# Shaping a minibinder against a DUF4440 protein

The target is a DUF4440 domain-containing protein from Burkholderiaceae, possibly one domain of a longer chain. Its binding site is formed mainly by strands, with adjoining loops and a stretch of helix. All structures and binding outcomes here are computed, not measured.

Target sequence: MTTGPDFFDLAHKLEDTRWQLLLNADANALTDLLSDDLQFVHSSGLKDDKTNYLDAVRAGTVIYRSANSRIETVVPLGDESFVASGALKMEATVRGTERSLHSLFMVVWRREQETWRLVAHQTTLLPA

Starting minibinder, 64 residues: SIRALVQDPALRARYKRLVDAYRALKNYVDAHPGDREARAELDRRYSPETQAFLEALNEGLMPI

Structure prediction before any mutation:
């Protein structure tokens, strides 16, 4: 079943919120957006749990400078979770080195109690 | 394998600290080519082989 307006709008708002928090380096607010079950696979192949992911943001290991994220497809998995996919162009500084990435992403969000949380995230780098 | 090293929790934390320290000095040296004392310190602390290894660890520890 394709999403109704609620799931696409929800995915768009959650992605937008996540990027606003990342661009502001707001690790405290990010903590509530991330599931304790988080599996975050970076384009580098590094896999983070929630603690590792937040540590990198909190320590300034990664500093995001800009992001343009577009949700393209949303597939509900019942009423309490969904898969979203799309494209991302992002600029960051990692340990003092500027990086620019153009990627496709696939993410899983799940409602935990009354809060939607990111459960899984993976990107695939697009050729330059 | 770099991937094996960066996925082991105890080794990951240790290597992250080493990479952070190395990158901080390297970044300063790259941005200040006229500071010969800083360049000498970088080369004294890190052999060419160690620098190559730490650069490889940096790529495997890239959180993007």

The binder's tail, Met62 to Ile64, hydrogen-bonds to target His42, Ser43 and Ser44 and meets a largely hydrophobic patch. Binder helices 2 and 4 engage target Arg95, while binder Arg12 forms a salt bridge with target Asp48. Each step edits the best design so far, called the reference, and is compared with it.

## The tail and the neighbouring helices

Step 1 combines V19D in helix 2 with P63L in the tail, and the modelled interface deteriorates sharply. In the reference, Val19 rests against target Arg95, and Pro63 against target Ala56, Thr61 and Val62. The variant cannot be placed reliably, and the two effects are inseparable.

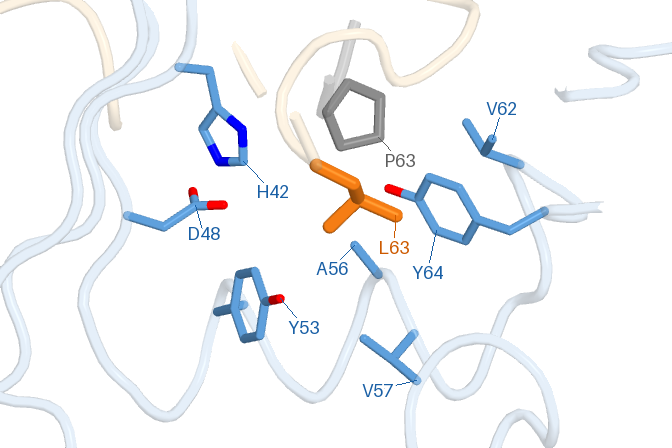
P63L near target His42, Ala56 and Val62, with the old side chain gray, the new one orange and target residues blue. These views use one predicted model apiece and draw its polar contacts as dashes; some don't hold up in repeat predictions, and the text doesn't count them.

Step 2, Q7E with P63Q, is predicted to be very harmful. Binder Gln7, in helix 1, only grazes target Gly45 to Lys47, so losing the well-packed proline seems the likelier cause, though no dependable pose emerges to confirm this.

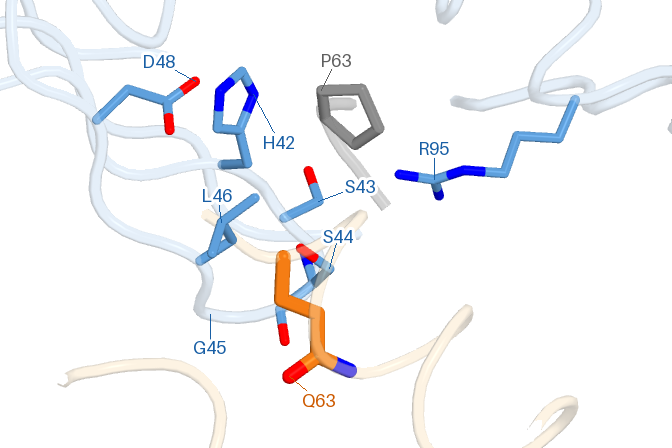
P63Q laid onto the earlier design's pose, near target His42, Ser44 and Arg95.

In step 3, N58M and L61I alter helix 4, and the modelled interface deteriorates greatly. Both original residues hydrogen-bond to target Arg95, Leu61 through its backbone. Methionine lacks asparagine's amide, which may matter, but the variant's placement is uncertain.

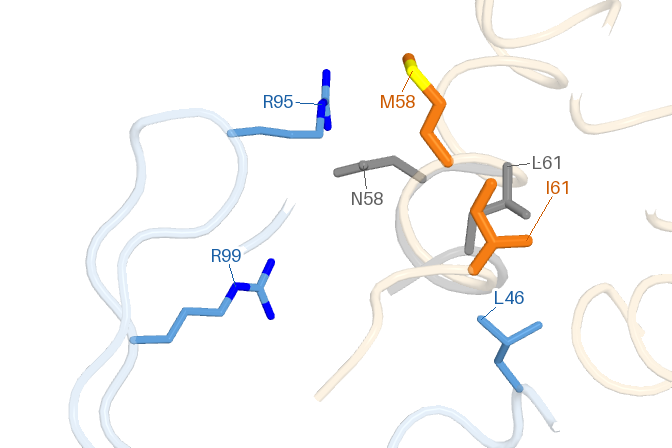
L61I and N58M with target Leu46, Arg95 and Arg99.

Step 4 makes I64L, which is predicted to be harmless. Leucine keeps the terminal residue's backbone hydrogen bonds and its packing against target Tyr64, Met90, Val94, Arg99 and Leu101. Also reaching target Ala92 brings no clear advantage, so the reference keeps isoleucine.

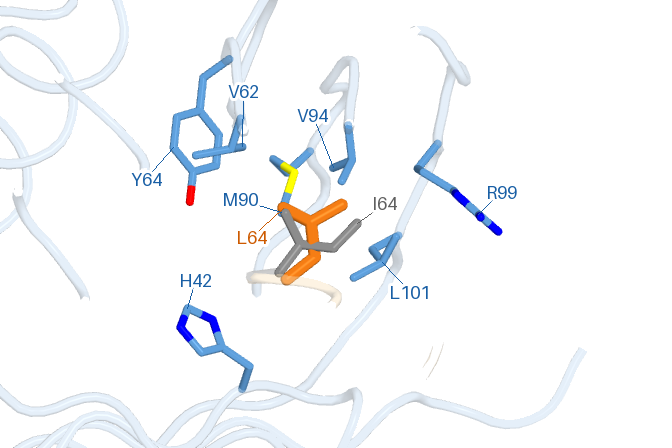
I64L among target Tyr64, Met90, Val94 and Leu101.

With Q7N in step 5, the modelled interface improves. Where glutamine only skimmed the surface, Asn7 hydrogen-bonds to the backbone of target Gly45 and Lys47 and lies against the latter. The shorter side chain apparently positions its amide better for this strand. Binder Val6 also meets target Leu46, although binder Val19, Arg23 and Asn27 lose contacts with target Arg95. This design becomes the reference.

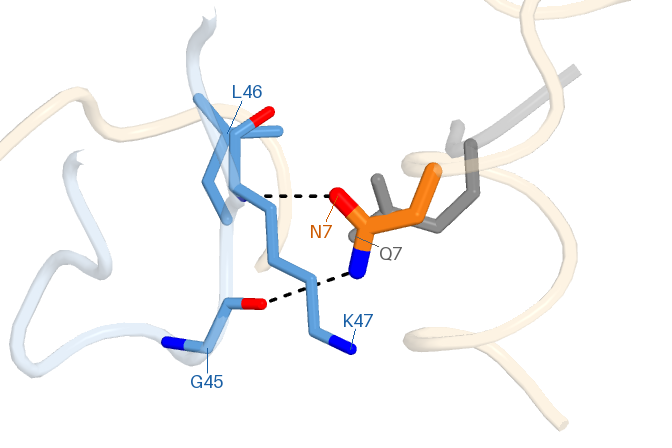
Q7N beside target Gly45, Leu46 and Lys47.

## Around target Arg95

Step 6, N58D, is predicted to be harmful. Aspartate gains a salt bridge with target Arg95, but the bridges from binder Asp20 to target Arg95 and from binder Glu59 to target Arg99 disappear. The new charge may displace existing partners instead of reinforcing them.

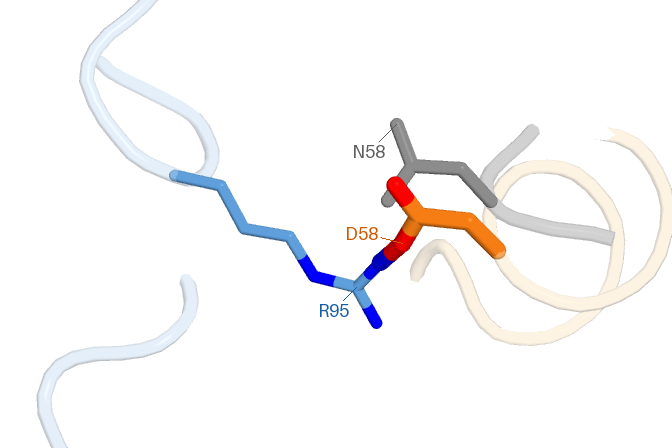
N58D beside target Arg95.

Step 7 introduces L61K, and the modelled interface deteriorates severely. In this reference Leu61 leans on target Arg95; with lysine, no convincing complex is found. Placing a positive charge where a hydrophobic group met arginine is a plausible cause.

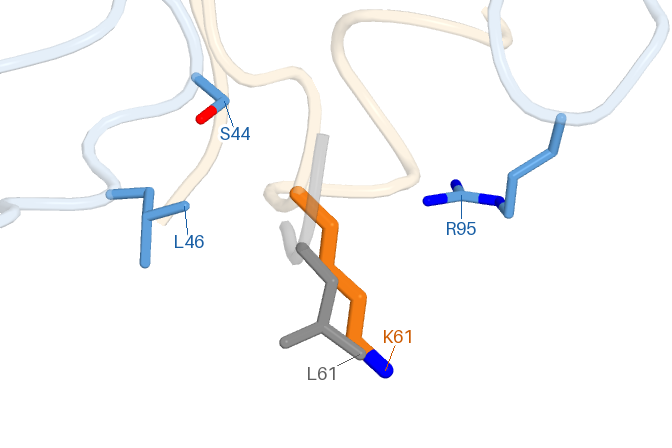
L61K with target Ser44, Leu46 and Arg95.

Together, N58T and L61V in step 8 are predicted to be very harmful. Binder Thr58 loses the hydrogen bond to target Arg95, and binder Val61 trades packing for a backbone hydrogen bond. Helix 2 regains contacts with that arginine, apparently without compensating. Both new residues are beta-branched, which helices generally disfavor.

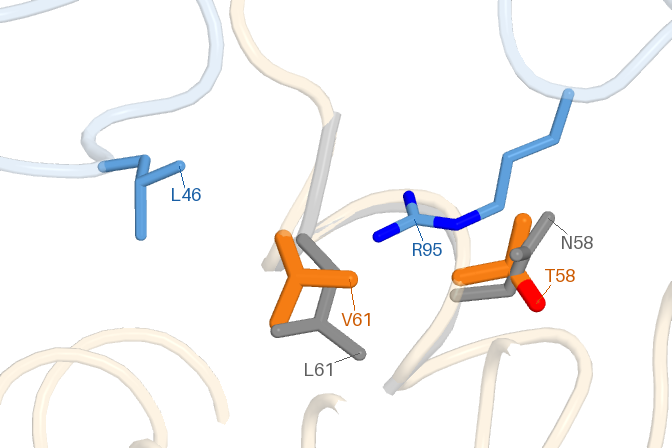
L61V and N58T near target Leu46 and Arg95.

Step 9 pairs R23P with L61R, and the modelled interface deteriorates sharply. Proline removes the side chain that hydrogen-bonded to target Thr97 and may distort helix 2, while binder Arg61 could repel target Arg95. Without a trustworthy pose, both explanations remain tentative.

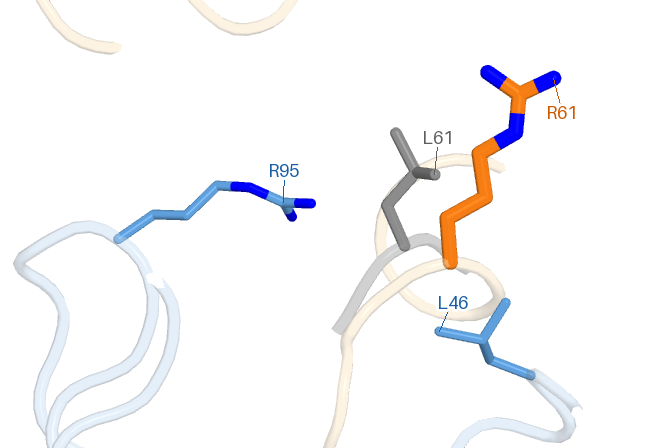
L61R near target Leu46 and Arg95.

## The hydrophobic patch and the end of helix 4

Step 10, E59W with I64Q, is predicted to be highly harmful. The first edit removes the charge paired with target Arg99, and the second makes a hydrophobic anchor polar. Either could explain why the binder finds no clear position.

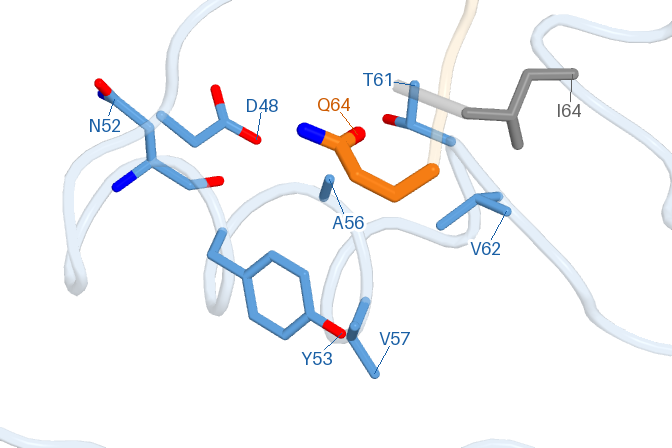
I64Q laid onto the earlier design's pose, near target Ala56, Thr61 and Val62.

After I64M in step 11, the modelled interface holds roughly steady. Methionine still touches target Val94, Arg99 and Leu101, though not Met90, and some tail hydrogen bonds are lost. The patch seems to accept a flexible hydrophobic chain, but the edit is not kept.

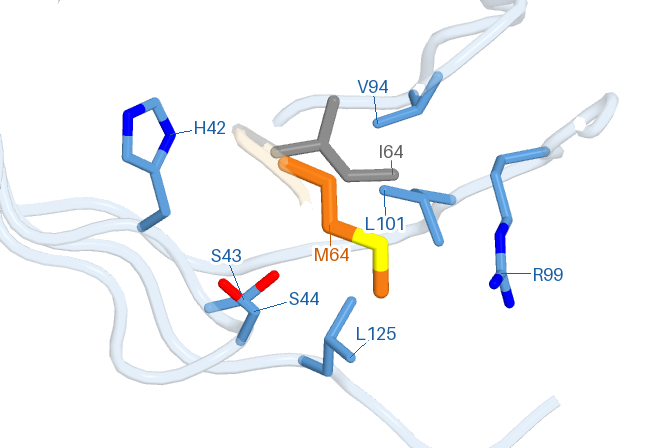
I64M with target His42, Val94, Arg99 and Leu101.

Step 12 makes P63A alone and is predicted to be very harmful. The reference proline nestles among target His42, Ala56, Thr61, Val62, Val94 and Arg95, whereas alanine yields no reliable pose. The ring probably both fills this space and holds the tail in shape for backbone hydrogen bonding, consistent with steps 1 and 2.

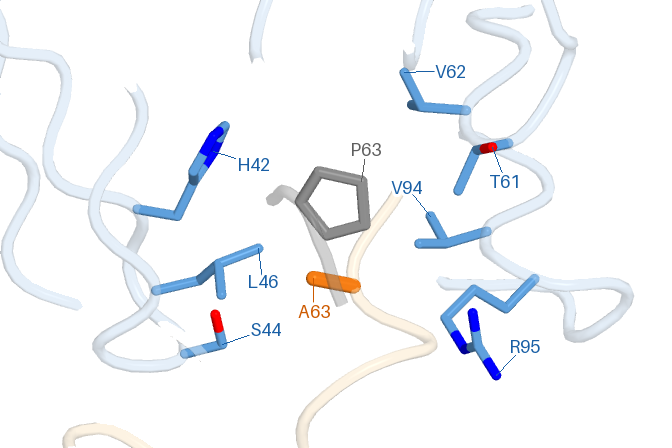
P63A laid onto the earlier design's pose, among target His42, Thr61, Val62 and Val94.

When step 13 combines L57A and I64V, the modelled interface deteriorates greatly. Binder Leu57, in helix 4, has no lasting target contact, while Ile64 sits in the hydrophobic patch. Both side chains shrink, and the variant's position is unresolved.

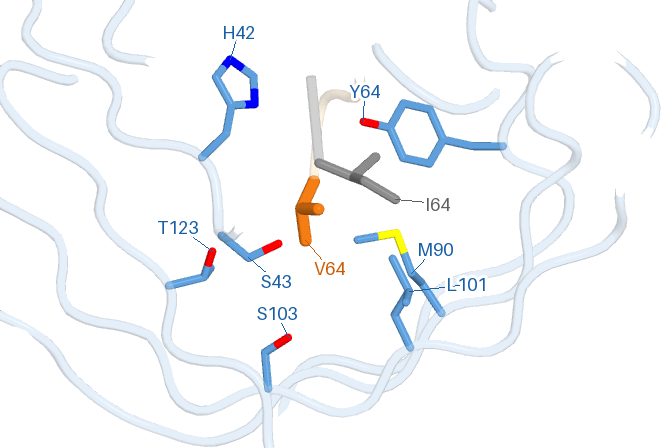
I64V near target Tyr64, Met90 and Leu101.

Step 14 isolates I64V, which is predicted to be harmless. Valine preserves the backbone hydrogen bonds and still meets target Met90, Val94 and Leu101. This implicates L57A in step 13, alone or in combination, perhaps because Leu57 supports the binder's own fold. The reference stays the same.

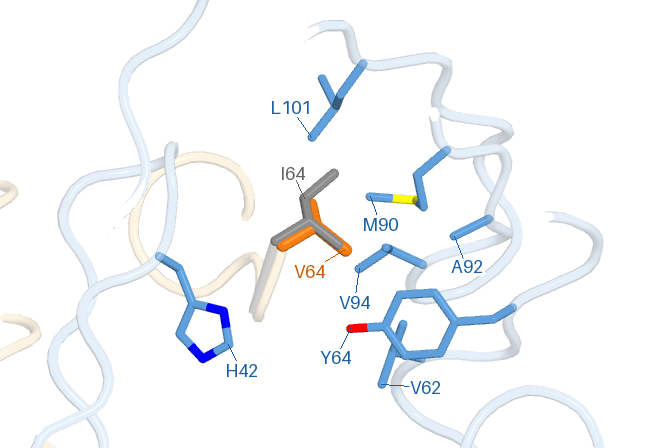
I64V among target Tyr64, Met90, Val94 and Leu101.

I64K, in step 15, is predicted to be strongly harmful. Isoleucine's packing gives way to no credible arrangement, presumably because a positive charge is costly to bury beside target Met90, Leu101 and the like-charged Arg99.

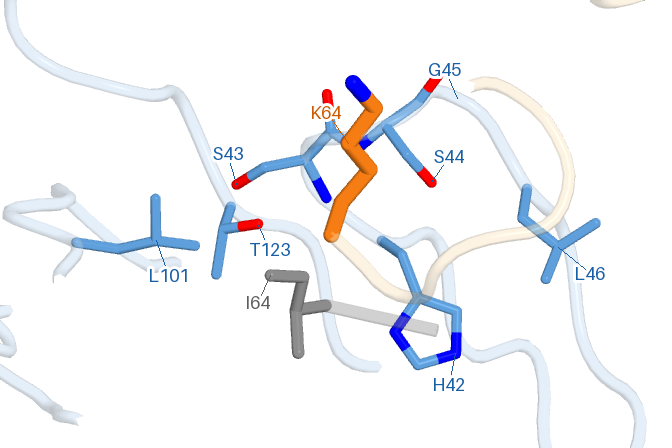
I64K laid onto the earlier design's pose, near target His42, Ser44 and Leu101.

Step 16 places G60F late in helix 4, and the modelled interface deteriorates. Like glycine, phenylalanine merely brushes target Ser44 and Leu46. Meanwhile binder Val6 loses target Leu46 and the tail's packing shifts, suggesting that the bulk disturbs other contacts while adding little itself.

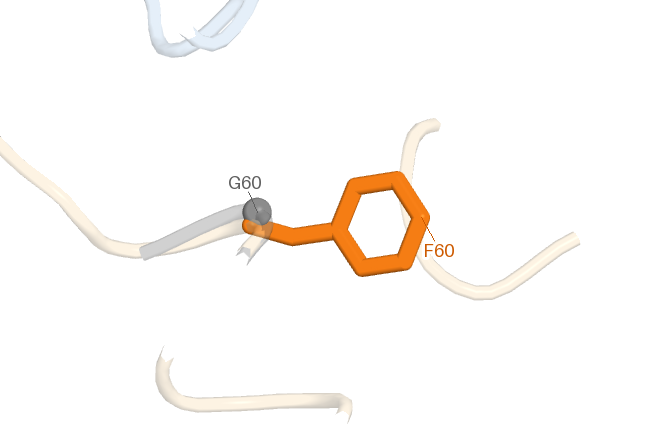
G60F, with no target residue close enough to be drawn.

## Helix 2 and the contacts around it

In step 17, A10E and R23M together are predicted to be helpful. Binder position 10, in a loop, makes no persistent target contact before or after. Met23 gives up arginine's hydrogen bond to target Thr97 and settles against target Arg95, which binder Val19 and Asn27 engage again. A neutral neighbour may suit that arginine better, although neither edit is tested alone. Both enter the reference.

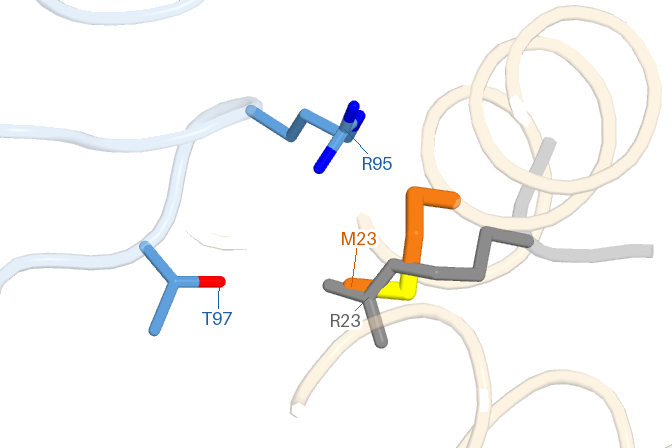
R23M beside target Arg95 and Thr97.

Step 18 brings R3H and K16E, and the modelled interface improves. Binder position 3, in helix 1, remains at the fringe near target Gly45. In helix 2, Glu16 replaces a positive charge close to target Arg95 but forms no salt bridge. Reduced repulsion may explain the gain, despite binder Asn58 losing its hydrogen bond, though R3H could also contribute. Both edits are carried forward.

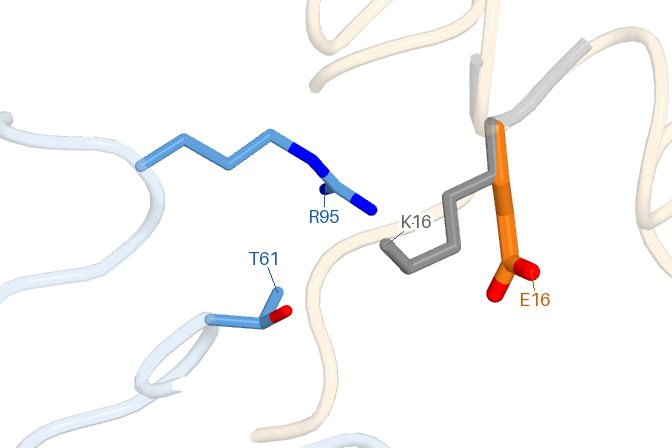
K16E with target Thr61 and Arg95.

With D20N and I64F in step 19, the modelled interface deteriorates sharply. Binder Asn20 offers target Arg95 a hydrogen bond in place of a salt bridge. Binder Phe64 loses the backbone bonds to target Ser43 and Ser44 and packs only against target Met90 and Leu101. The ring may be too bulky, but the lost charge could matter as much.

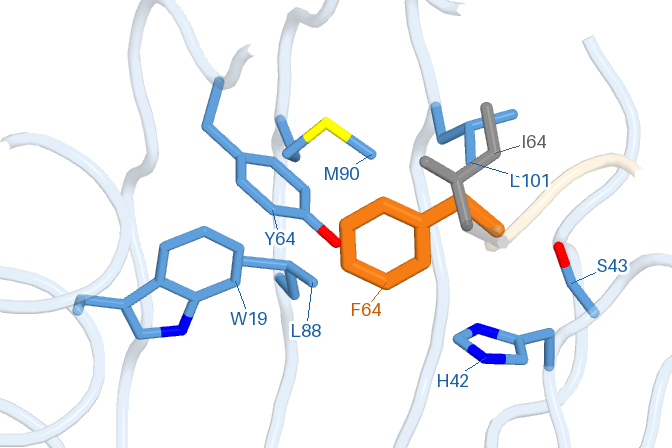
I64F among target His42, Tyr64, Met90 and Leu101.

## The whole interface

The best design is the reference from step 18, carrying R3H, Q7N, A10E, K16E and R23M. Its interface is modelled with confidence and improves greatly on the starting one.

Final sequence: SIHALVNDPELRARYERLVDAYMALKNYVDAHPGDREARAELDRRYSPETQAFLEALNEGLMPI

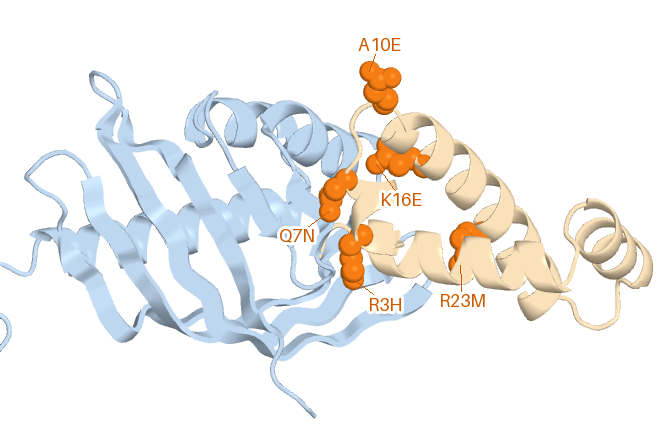
The final complex, with the target pale blue, the binder pale orange and side chains that differ from the start as orange spheres.

The predictions favor a tail whose backbone hydrogen-bonds to target His42, Ser43 and Ser44, with proline at binder position 63 and a medium-sized hydrophobic residue at 64, where isoleucine, leucine, methionine and valine fare similarly. Along target Gly45 to Asp48, they favor a short amide at binder position 7, accompanied by Val6 and Arg12, which are never edited.

Around target Arg95, the favored binder offers the acidic Asp20, the nonpolar Val19, Met23 and Leu61, and the neutral amides Asn27 and Asn58, while its Glu59 pairs with target Arg99. Removing positive charge at binder positions 16 and 23 also appears useful, on the evidence of paired edits.

In the binder, the predictions disfavor replacing Pro63, lysine at 61 or 64, aspartate at 58, phenylalanine at 60 and, probably, shortening Leu57. Glutamine and phenylalanine at 64 are suspect too, though each appears only alongside another edit.